Target: probable thymidylate kinase from Archaea.

Target sequence: MLIAVEGIDGSGKTTIVRFLVEELKKRGYDVVAFKEPTDSEYGKKIRQILKERKISPEEELKLFIKDREFNVRNNILPALKSGKVVIMDRYYYSTIAYQGALGLDIGKIKTLNEQFPKPDLVIILDVSPETALKRIKAKRKPDRFEDLEYLRKVRNIFLSLKNNIVVIDAERDIEEVKRDVLKVVLEHLEKSFKRSGGM

Starting nanobody, numbered sequentially along the chain: EVQLVESGGGLVQAGESLRLSCAASGSTVSDNLVGWYRQPPGKQREGVAAIGIFGLTNYAESVKGRFAISKANAKNTVYLQMNSLRPEDTAVYYCKVITVERDYWGQGTQVTVSS

A model of the two together, with the target as the first chain:
């Protein structure tokens, strides 16, 4: 089972991923979480570039693809093959949304990511850009690419995505969001066990 | 500009093997996603296999366990080993280099599998 948690910066992804891991472990699931960008040389370079933006969107996209191949080969596939529930804090849906918002061809970005395992479930934590920036400013200084116009484009692309996607209103109180996310995840896990292990 | 040349096609009997090669210009195989596609008679082109920058492989369900994609970065060449061939594998096989900017296609090589 592969689950991706997506959304614009400030949507609460990390908090929700930590909550899911804790709750699924309590319920006896063998669960692991990974975050993209990773700690690979490519992931480190991506994080540096987000502060400075000194390369083209195409070069940035290539770094995301390299980082993701590293993650799939070394982390995601081994965990899936061992029967673990894998939860991603960002996956290729972030690349579609963020690099698509920079003007890159979304169809091309999707094609480049077809080589990677498709999630059984994608959760989009939806917030307005205004709320996202308010939450970011309460914790840290926004980077130069976290602005309302750009985040609005990113959000709109996330909301345009289809197939295996559940959009959850993350404007609400965090405990309501946690409850709804957990419900959706448990429903999908229950369906998976029925298909693989019987009724 | 990227130039791709496929070779290794031909006529074989069902159950036999073929190995296709795709020679690319420059260093394009080491730095990009590369795939094999095929167009069966009267049908649309379909994906067969792909190999990522670091060697991550993917296969169409119809060829899993029979076909193997590989590459030699030093030779800038991608291979498709096709085992246990079936008449339904008859197609023109194309090499494709998939870059972040655009795709490059080879001219194709015919594979015909007789019963």
């Amino acid at each position: 089972m592969l689950i991706a948690v997506e959304g614009i910066d400030g949507s609460g992804k990390t908090t929700i991923v930590r909550f899911l891991v804790e709750e699924l472990k309590k319920r006896g699931y063998d669960v692991v979480a990974f975050k993209e960008p990773t700690d690979s040389e490519y992931g480190k370079k991506i994080r540096q570039i987000l502060k400075e933006r000194k390369i083209s969107p195409e070069e940035e996209l290539k770094l995301f693809i390299k980082d993701r191949e590293f993650n799939v080969r070394n982390n995601i596939l081994p965990a899936l093959k061992s029967g673990k529930v894998v939860i991603m804090d960002r996956y290729y849906y972030s690349t579609i949304a963020y690099q698509g918002a920079l003007g890159l061809d979304i169809g091309k970005i999707k094609t480049l990511n077809e080589q990677f395992p498709k999630p059984d479930l994608v959760i989009i934590l939806d917030v307005s850009p205004e709320t996202a920036l308010k939450r970011i400013k309460a914790k840290r200084k926004p980077d130069r690419f976290e602005d309302l116009e750009y985040l609005r484009k990113v959000r709109n692309i996330f909301l345009s995505l289809k197939n295996n996607i559940v959009v959850i209103d993350a404007e609400r109180d965090i405990e309501e969001v946690k409850r709804d996310v957990l419900k959706v995840v448990l429903e999908h896990l229950e369906k998976s066990f029925k298909r693989s292990g019987g009724m | 500009e990227v130039q791709l040349v496929e070779s290794g096609g031909g006529l074989v009997q069902a159950g036999e093997s073929l190995r296709l090669s795709c020679a690319a210009s420059g260093s394009t195989v080491s730095d990009n996603l590369v795939g094999w596609y095929r167009q069966p008679p009267g049908k649309q082109r379909e994906g067969v296999a792909a190999i990522g920058i670091f060697g991550l492989t993917n296969y169409a369900e119809s060829v899993k366990g029979r076909f193997a994609i590989s590459k030699a970065n030093a030779k800038n060449t991608v291979y498709l080993q096709m085992n246990s061939l079936r008449p339904e594998d008859t197609a023109v096989y194309y090499c494709k280099v998939i870059t972040v900017e655009r795709d490059y296609w080879g001219q194709g090589t015919q594979v015909t599998v007789s019963s």

Every structure and binding outcome here is a computed prediction, and nothing has been measured.

## Round 1

Q: The template, meaning the best design so far, is initially the starting nanobody. What does Gly55Ile do in its CDR2?

A: It causes a large predicted loss. The backbone of Gly55 hydrogen-bonds to target Glu69, whereas the variant cannot be placed reliably on the target. Glycine may allow a loop shape or a close approach that bulky isoleucine prevents.

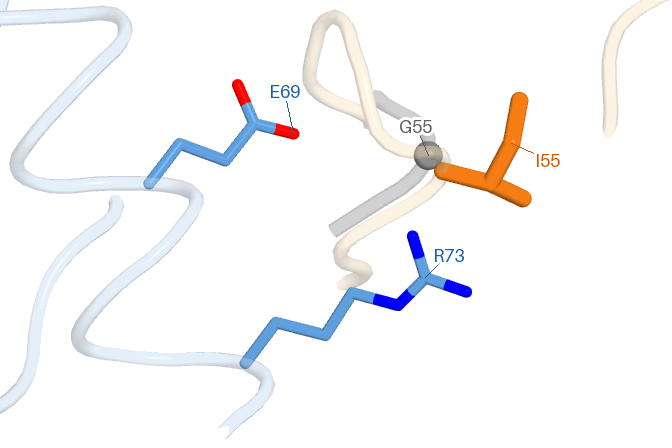
Gly55Ile near target Glu69 and Arg73, with the old side chain gray, the new one orange and target residues blue. These views use one predicted model apiece and draw its polar contacts as dashes; only those that persist from model to model count as bonds in the text.

## Round 2

Q: How does Leu33Val, in CDR1, compare with the template?

A: It scores far below. Leu33 rests against target Gln115, and with valine the model finds no dependable binding arrangement. The shorter side chain may fail to span the gap.

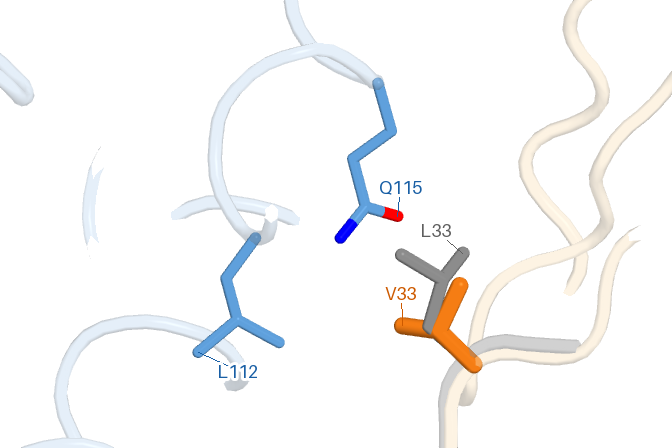
Leu33Val laid onto the earlier design's pose, with target Leu112 and Gln115.

## Round 3

Q: What about a larger residue at that position, Leu33Phe?

A: This is also a large predicted loss. The modelled complex becomes too uncertain to say whether the ring replaces leucine's contact with target Gln115. Hydrophobicity alone seems insufficient here, so shape probably matters too.

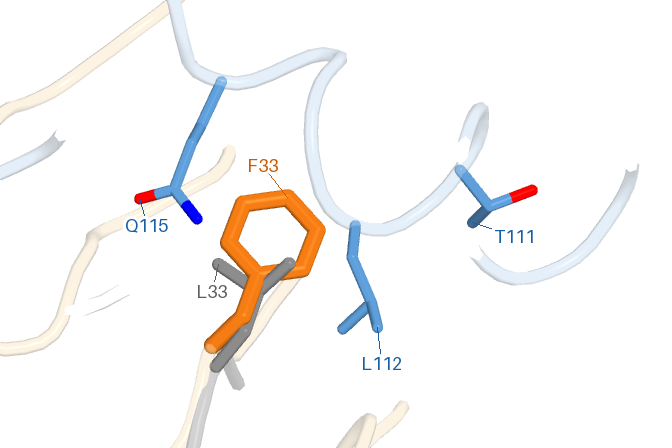
Leu33Phe with target Thr111, Leu112 and Gln115.

## Round 4

Q: What follows from Ile98Gln + Thr99Gly in CDR3?

A: The pair scores far below the template. Originally, Ile98 lies against target Leu112 and the backbone of Thr99 hydrogen-bonds to target Lys108. The variant has no trustworthy placement. Glycine could loosen the loop, but this round cannot separate the two substitutions.

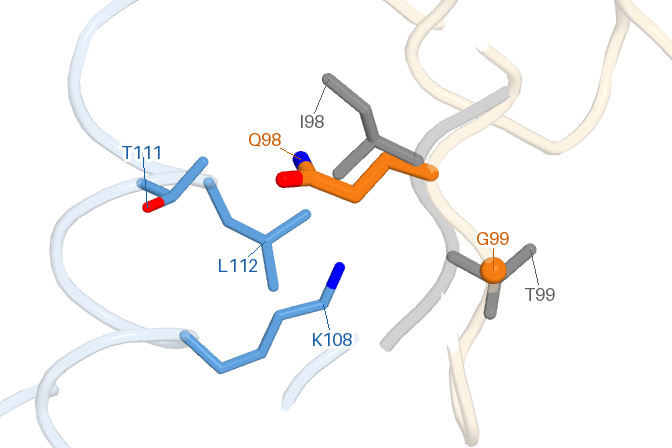
Ile98Gln + Thr99Gly laid onto the earlier design's pose, with target Lys108, Thr111 and Leu112.

## Round 5

Q: How does the binder fare with Asp31Ser in CDR1 + Phe54Arg in CDR2?

A: The predicted loss is large, and its position on the target becomes uncertain. Asp31 forms salt bridges with target Lys62 and Lys66, which neutral serine cannot make. Phe54 nestles against target Tyr42, Lys66, Glu69 and Arg73, where arginine would bring another positive charge. Either change could be responsible.

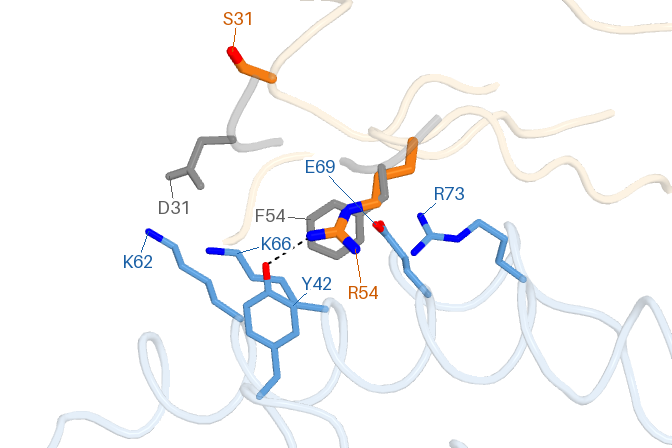
Asp31Ser + Phe54Arg with target Tyr42, Lys62, Lys66, Glu69 and Arg73.

## Round 6

Q: What happens with Phe54Trp, which keeps this CDR2 position aromatic?

A: It scores far below the template, with no reliable complex. Besides fitting its ring beside target Tyr42, Phe54 uses its backbone to hydrogen-bond to target Glu69 and Arg73. The larger indole may be unable to fit while that backbone stays in place.

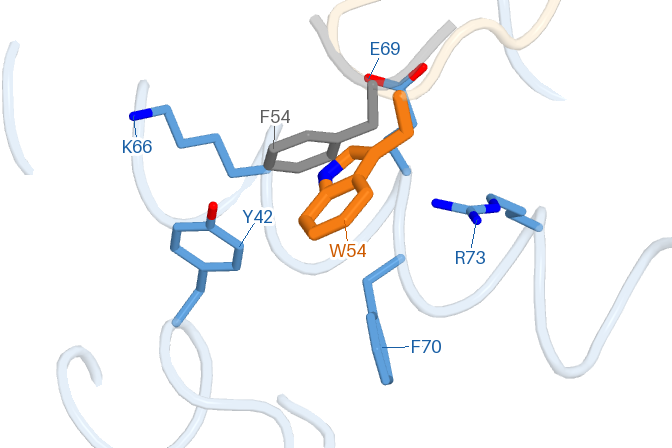
Phe54Trp with target Tyr42, Lys66, Glu69, Phe70 and Arg73.

## Round 7

Q: What does Ile98Gln do by itself in CDR3?

A: It gives a predicted gain and becomes the template. Isoleucine's contact with target Leu112 gives way to glancing contacts with target Lys108, Thr111 and Leu112, which do not explain the improvement. The result does point to Thr99Gly as the damaging substitution in round 4.

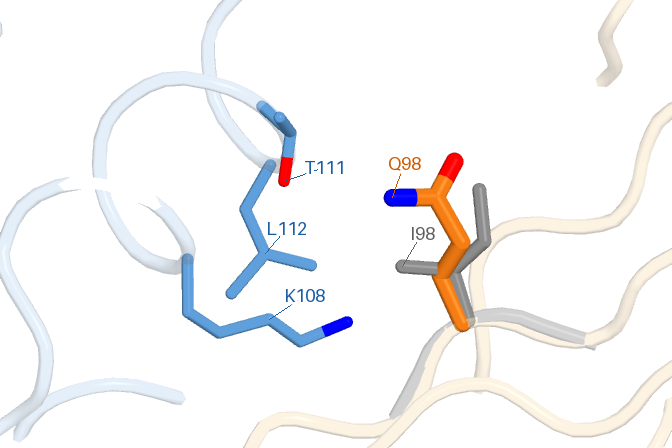
Ile98Gln with target Lys108, Thr111 and Leu112.

## Round 8

Q: How does the isomer swap Leu56Ile in CDR2 turn out?

A: It scores below the template. Leu56 sits against target Glu69, Val72, Arg73 and Phe116, with a backbone hydrogen bond to Glu69. The binder shifts, and Ile56 instead meets target Gln115, Phe116 and Pro117.

Binder residues Leu33, Ile53 and Phe54 pick up contacts, but Asp31 loses both lysine salt bridges and its backbone hydrogen bond to target Lys62. Moving the branch closer to the backbone seems to unsettle the wider interface.

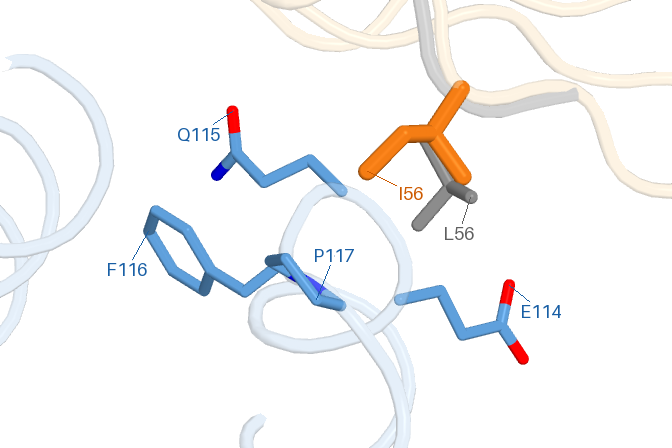
Leu56Ile with target Glu114, Gln115, Phe116 and Pro117, the old binder laid onto the new pose.

## Round 9

Q: What is the effect of Asp31Tyr in CDR1?

A: A large predicted loss results, and the binder can no longer be positioned with confidence. Tyrosine adds bulk and removes the negative charge that pairs with target Lys62 and Lys66. Those salt bridges probably help anchor the loop.

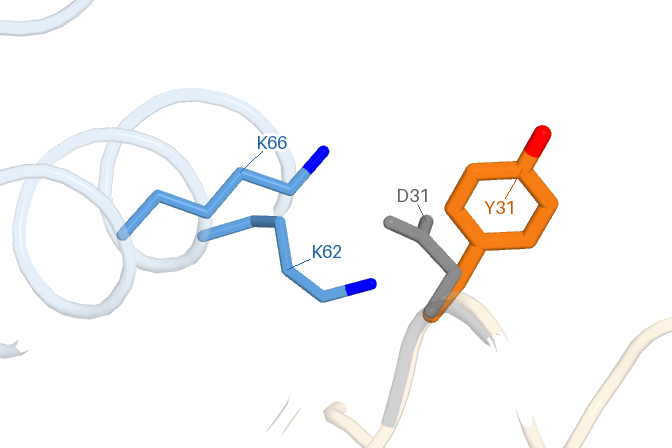
Asp31Tyr laid onto the earlier design's pose, with target Lys62 and Lys66.

## Round 10

Q: Where does Leu33Tyr in CDR1 + Leu56Ile in CDR2 land?

A: It scores far below the template, without a dependable binding arrangement. The replaced leucines contact target Gln115 and the patch around target Val72 and Phe116, respectively. Leu56Ile alone brought a smaller predicted loss, so tyrosine appears to compound it.

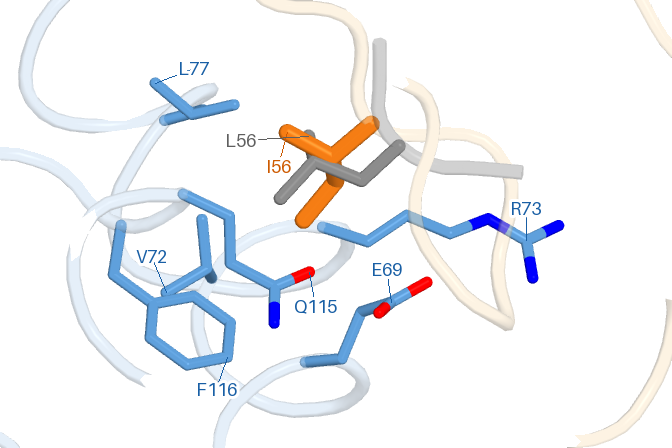
Leu56Ile with target Glu69, Val72, Arg73, Leu77, Gln115 and Phe116.

## Round 11

Q: And Leu33Tyr + Val34Ile, both in CDR1?

A: This pair scores below the template. Tyr33 keeps leucine's contact with target Gln115, so a ring can be accommodated in this setting. Neither Val34 nor Ile34 consistently touches the target. The contacts leave the drop unexplained, and neither substitution is isolated.

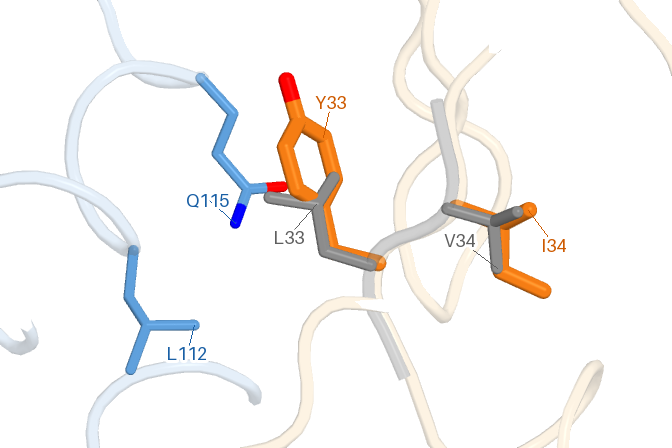
Leu33Tyr + Val34Ile with target Leu112 and Gln115.

## Round 12

Q: What comes of Leu33Ile in CDR1 + Gln98Leu in CDR3?

A: The result is a predicted gain, and both substitutions enter the template. Ile33 retains the contact with target Gln115 and adds one with target Leu112, a natural partner for an aliphatic side chain. Leu98, like glutamine, only grazes target Lys108, Thr111 and Leu112. The added hydrophobic contact is a plausible explanation, though the credit belongs to the pair.

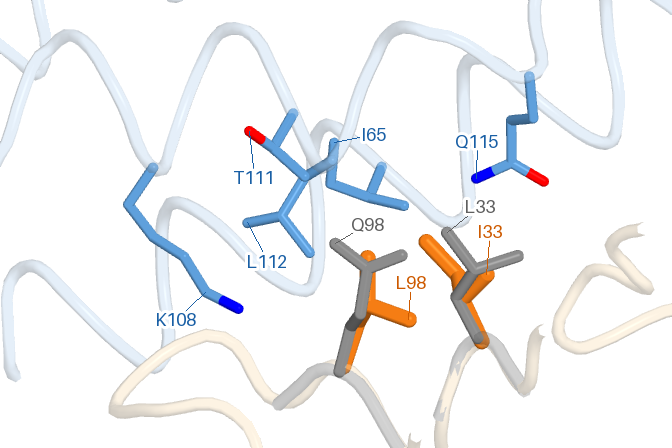
Leu33Ile + Gln98Leu with target Ile65, Lys108, Thr111, Leu112 and Gln115.

## Round 13

Q: How does Thr99Trp in CDR3 affect the design?

A: It brings a predicted loss. The backbone hydrogen bond to target Lys108 survives and the indole adds no contact, so the interface shows no clear cause. Given the glycine result as well, threonine may help the loop hold its shape.

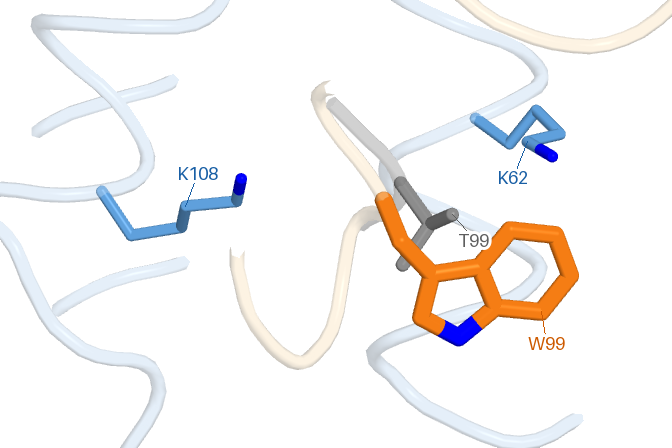
Thr99Trp with target Lys62 and Lys108.

## Round 14

Q: What do the CDR3 substitutions Val100Pro + Arg102Thr do together?

A: They score about level with the template, which is retained. Pro100 keeps valine's contacts with target Glu58, Leu61 and Lys62 but loses Leu112. Position 102 only skims target Lys108 in either form, while binder Asn32 gains a hydrogen bond to target Lys62. These small changes may offset each other.

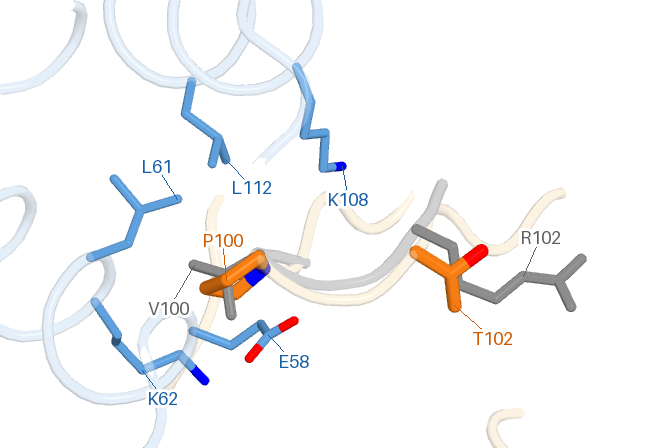
Val100Pro + Arg102Thr with target Glu58, Leu61, Lys62, Lys108 and Leu112.

## Round 15

Q: What happens when Glu101Asp shortens an acidic side chain in CDR3?

A: The prediction is essentially unchanged, and the template stays. Glu101 makes only slight contact with target Glu58, and Asp101 places its negative charge close to that same residue. Neither acid is a complementary partner for it.

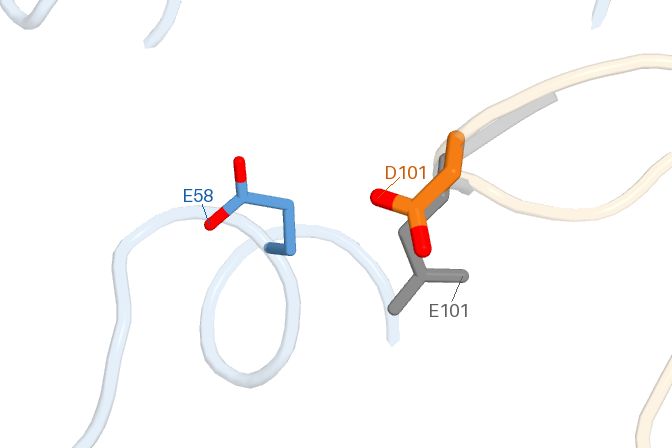
Glu101Asp with target Glu58.

## Round 16

Q: How does Leu98Ser in CDR3 compare?

A: It scores about the same and is not adopted. Leucine brushes target Lys108, Thr111 and Leu112, and serine still brushes Lys108 and Leu112. Since a small polar residue serves equally well, this position probably contributes little directly to the interface.

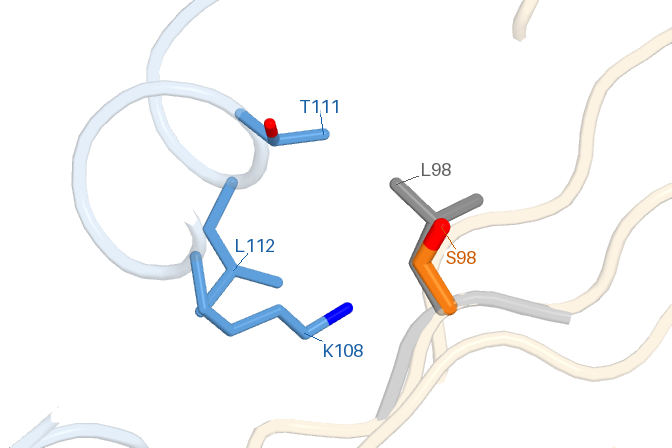
Leu98Ser with target Lys108, Thr111 and Leu112.

## Round 17

Q: What does Glu101Tyr do in CDR3?

A: It scores above the template and replaces it. Where glutamate hardly reached target Glu58, tyrosine lies against it and hydrogen-bonds to target Glu59. A neutral ring with a hydroxyl donor plausibly suits this acidic patch better than another acid.

Elsewhere, binder Asp31 trades its backbone hydrogen bond to target Lys62 for close packing against it, and binder Val100 loses contact with target Leu112.

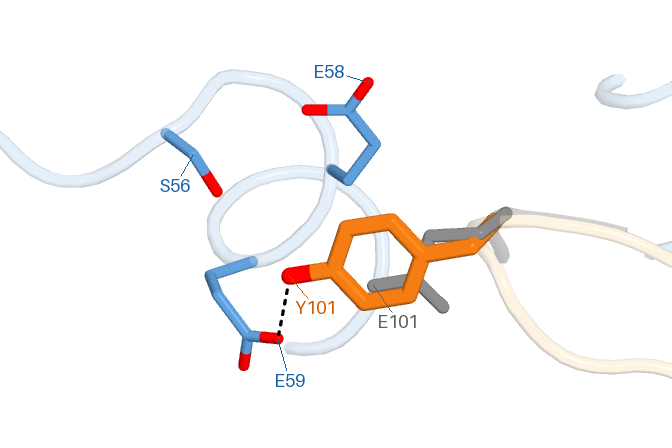
Glu101Tyr with target Ser56, Glu58 and Glu59.

## Round 18

Q: What is the outcome of Phe54Tyr in CDR2 + Arg102Tyr in CDR3?

A: It is a large predicted loss. Tyr54 still meets target Tyr42 and Glu69 and now reaches Phe70, but gives up the contact with Lys66 and the backbone hydrogen bond to Arg73. Tyr102, like arginine, scarcely touches target Lys108.

The binder also loses Asp31's salt bridge to target Lys66, Ile33's contact with target Gln115 and Tyr101's hydrogen bond to target Glu59. The added hydroxyl at 54 may displace CDR2, though that substitution is not tested alone.

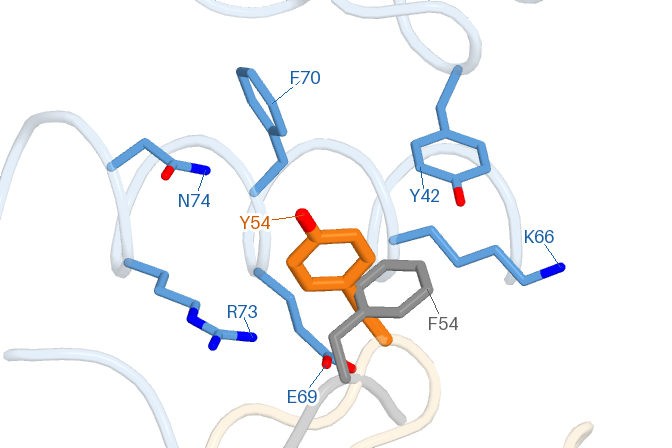
Phe54Tyr with target Tyr42, Lys66, Glu69, Phe70, Arg73 and Asn74.

## The resulting design

The best design is that of round 17, carrying Leu33Ile + Ile98Leu + Glu101Tyr relative to the start. It scores far above the starting nanobody, and its interface is predicted with confidence.

Final sequence: EVQLVESGGGLVQAGESLRLSCAASGSTVSDNIVGWYRQPPGKQREGVAAIGIFGLTNYAESVKGRFAISKANAKNTVYLQMNSLRPEDTAVYYCKVLTVYRDYWGQGTQVTVSS

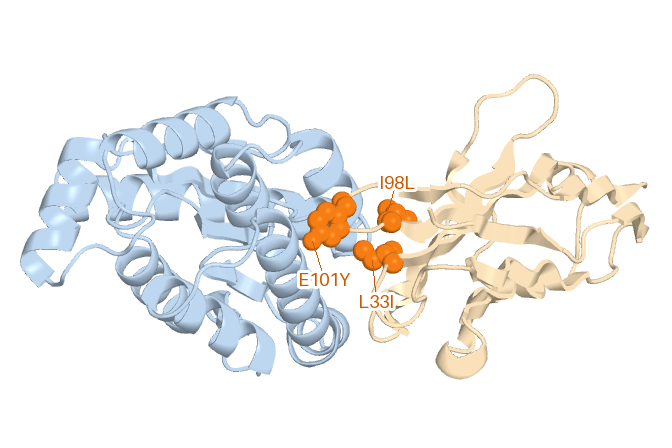
The whole final complex, with the target pale blue, the binder pale orange and side chains that differ from the start as orange spheres.

## What this target wants

The predictions favor an unchanged CDR2. The backbone of binder residues 53 to 56 hydrogen-bonds to target Glu69, with Phe54 beside target Tyr42 and Leu56 against target Val72 and Phe116. Avoid enlarging Phe54 or Gly55, or swapping Leu56 for isoleucine.

In CDR1, they favor aspartate at 31, facing target Lys62 and Lys66, and a medium aliphatic residue at 33. Isoleucine there reaches target Leu112 and Gln115, while designs with valine or a ring score lower.

In CDR3, they favor threonine at 99, a compact residue at 100 against target Leu61, and tyrosine over an acid at 101, facing target Glu58 and Glu59. Position 98 accepts varied side chains. Binder Asn58 and Asp103, never varied, add a hydrogen bond to the backbone of target Gln115 and a salt bridge to target Lys108, respectively.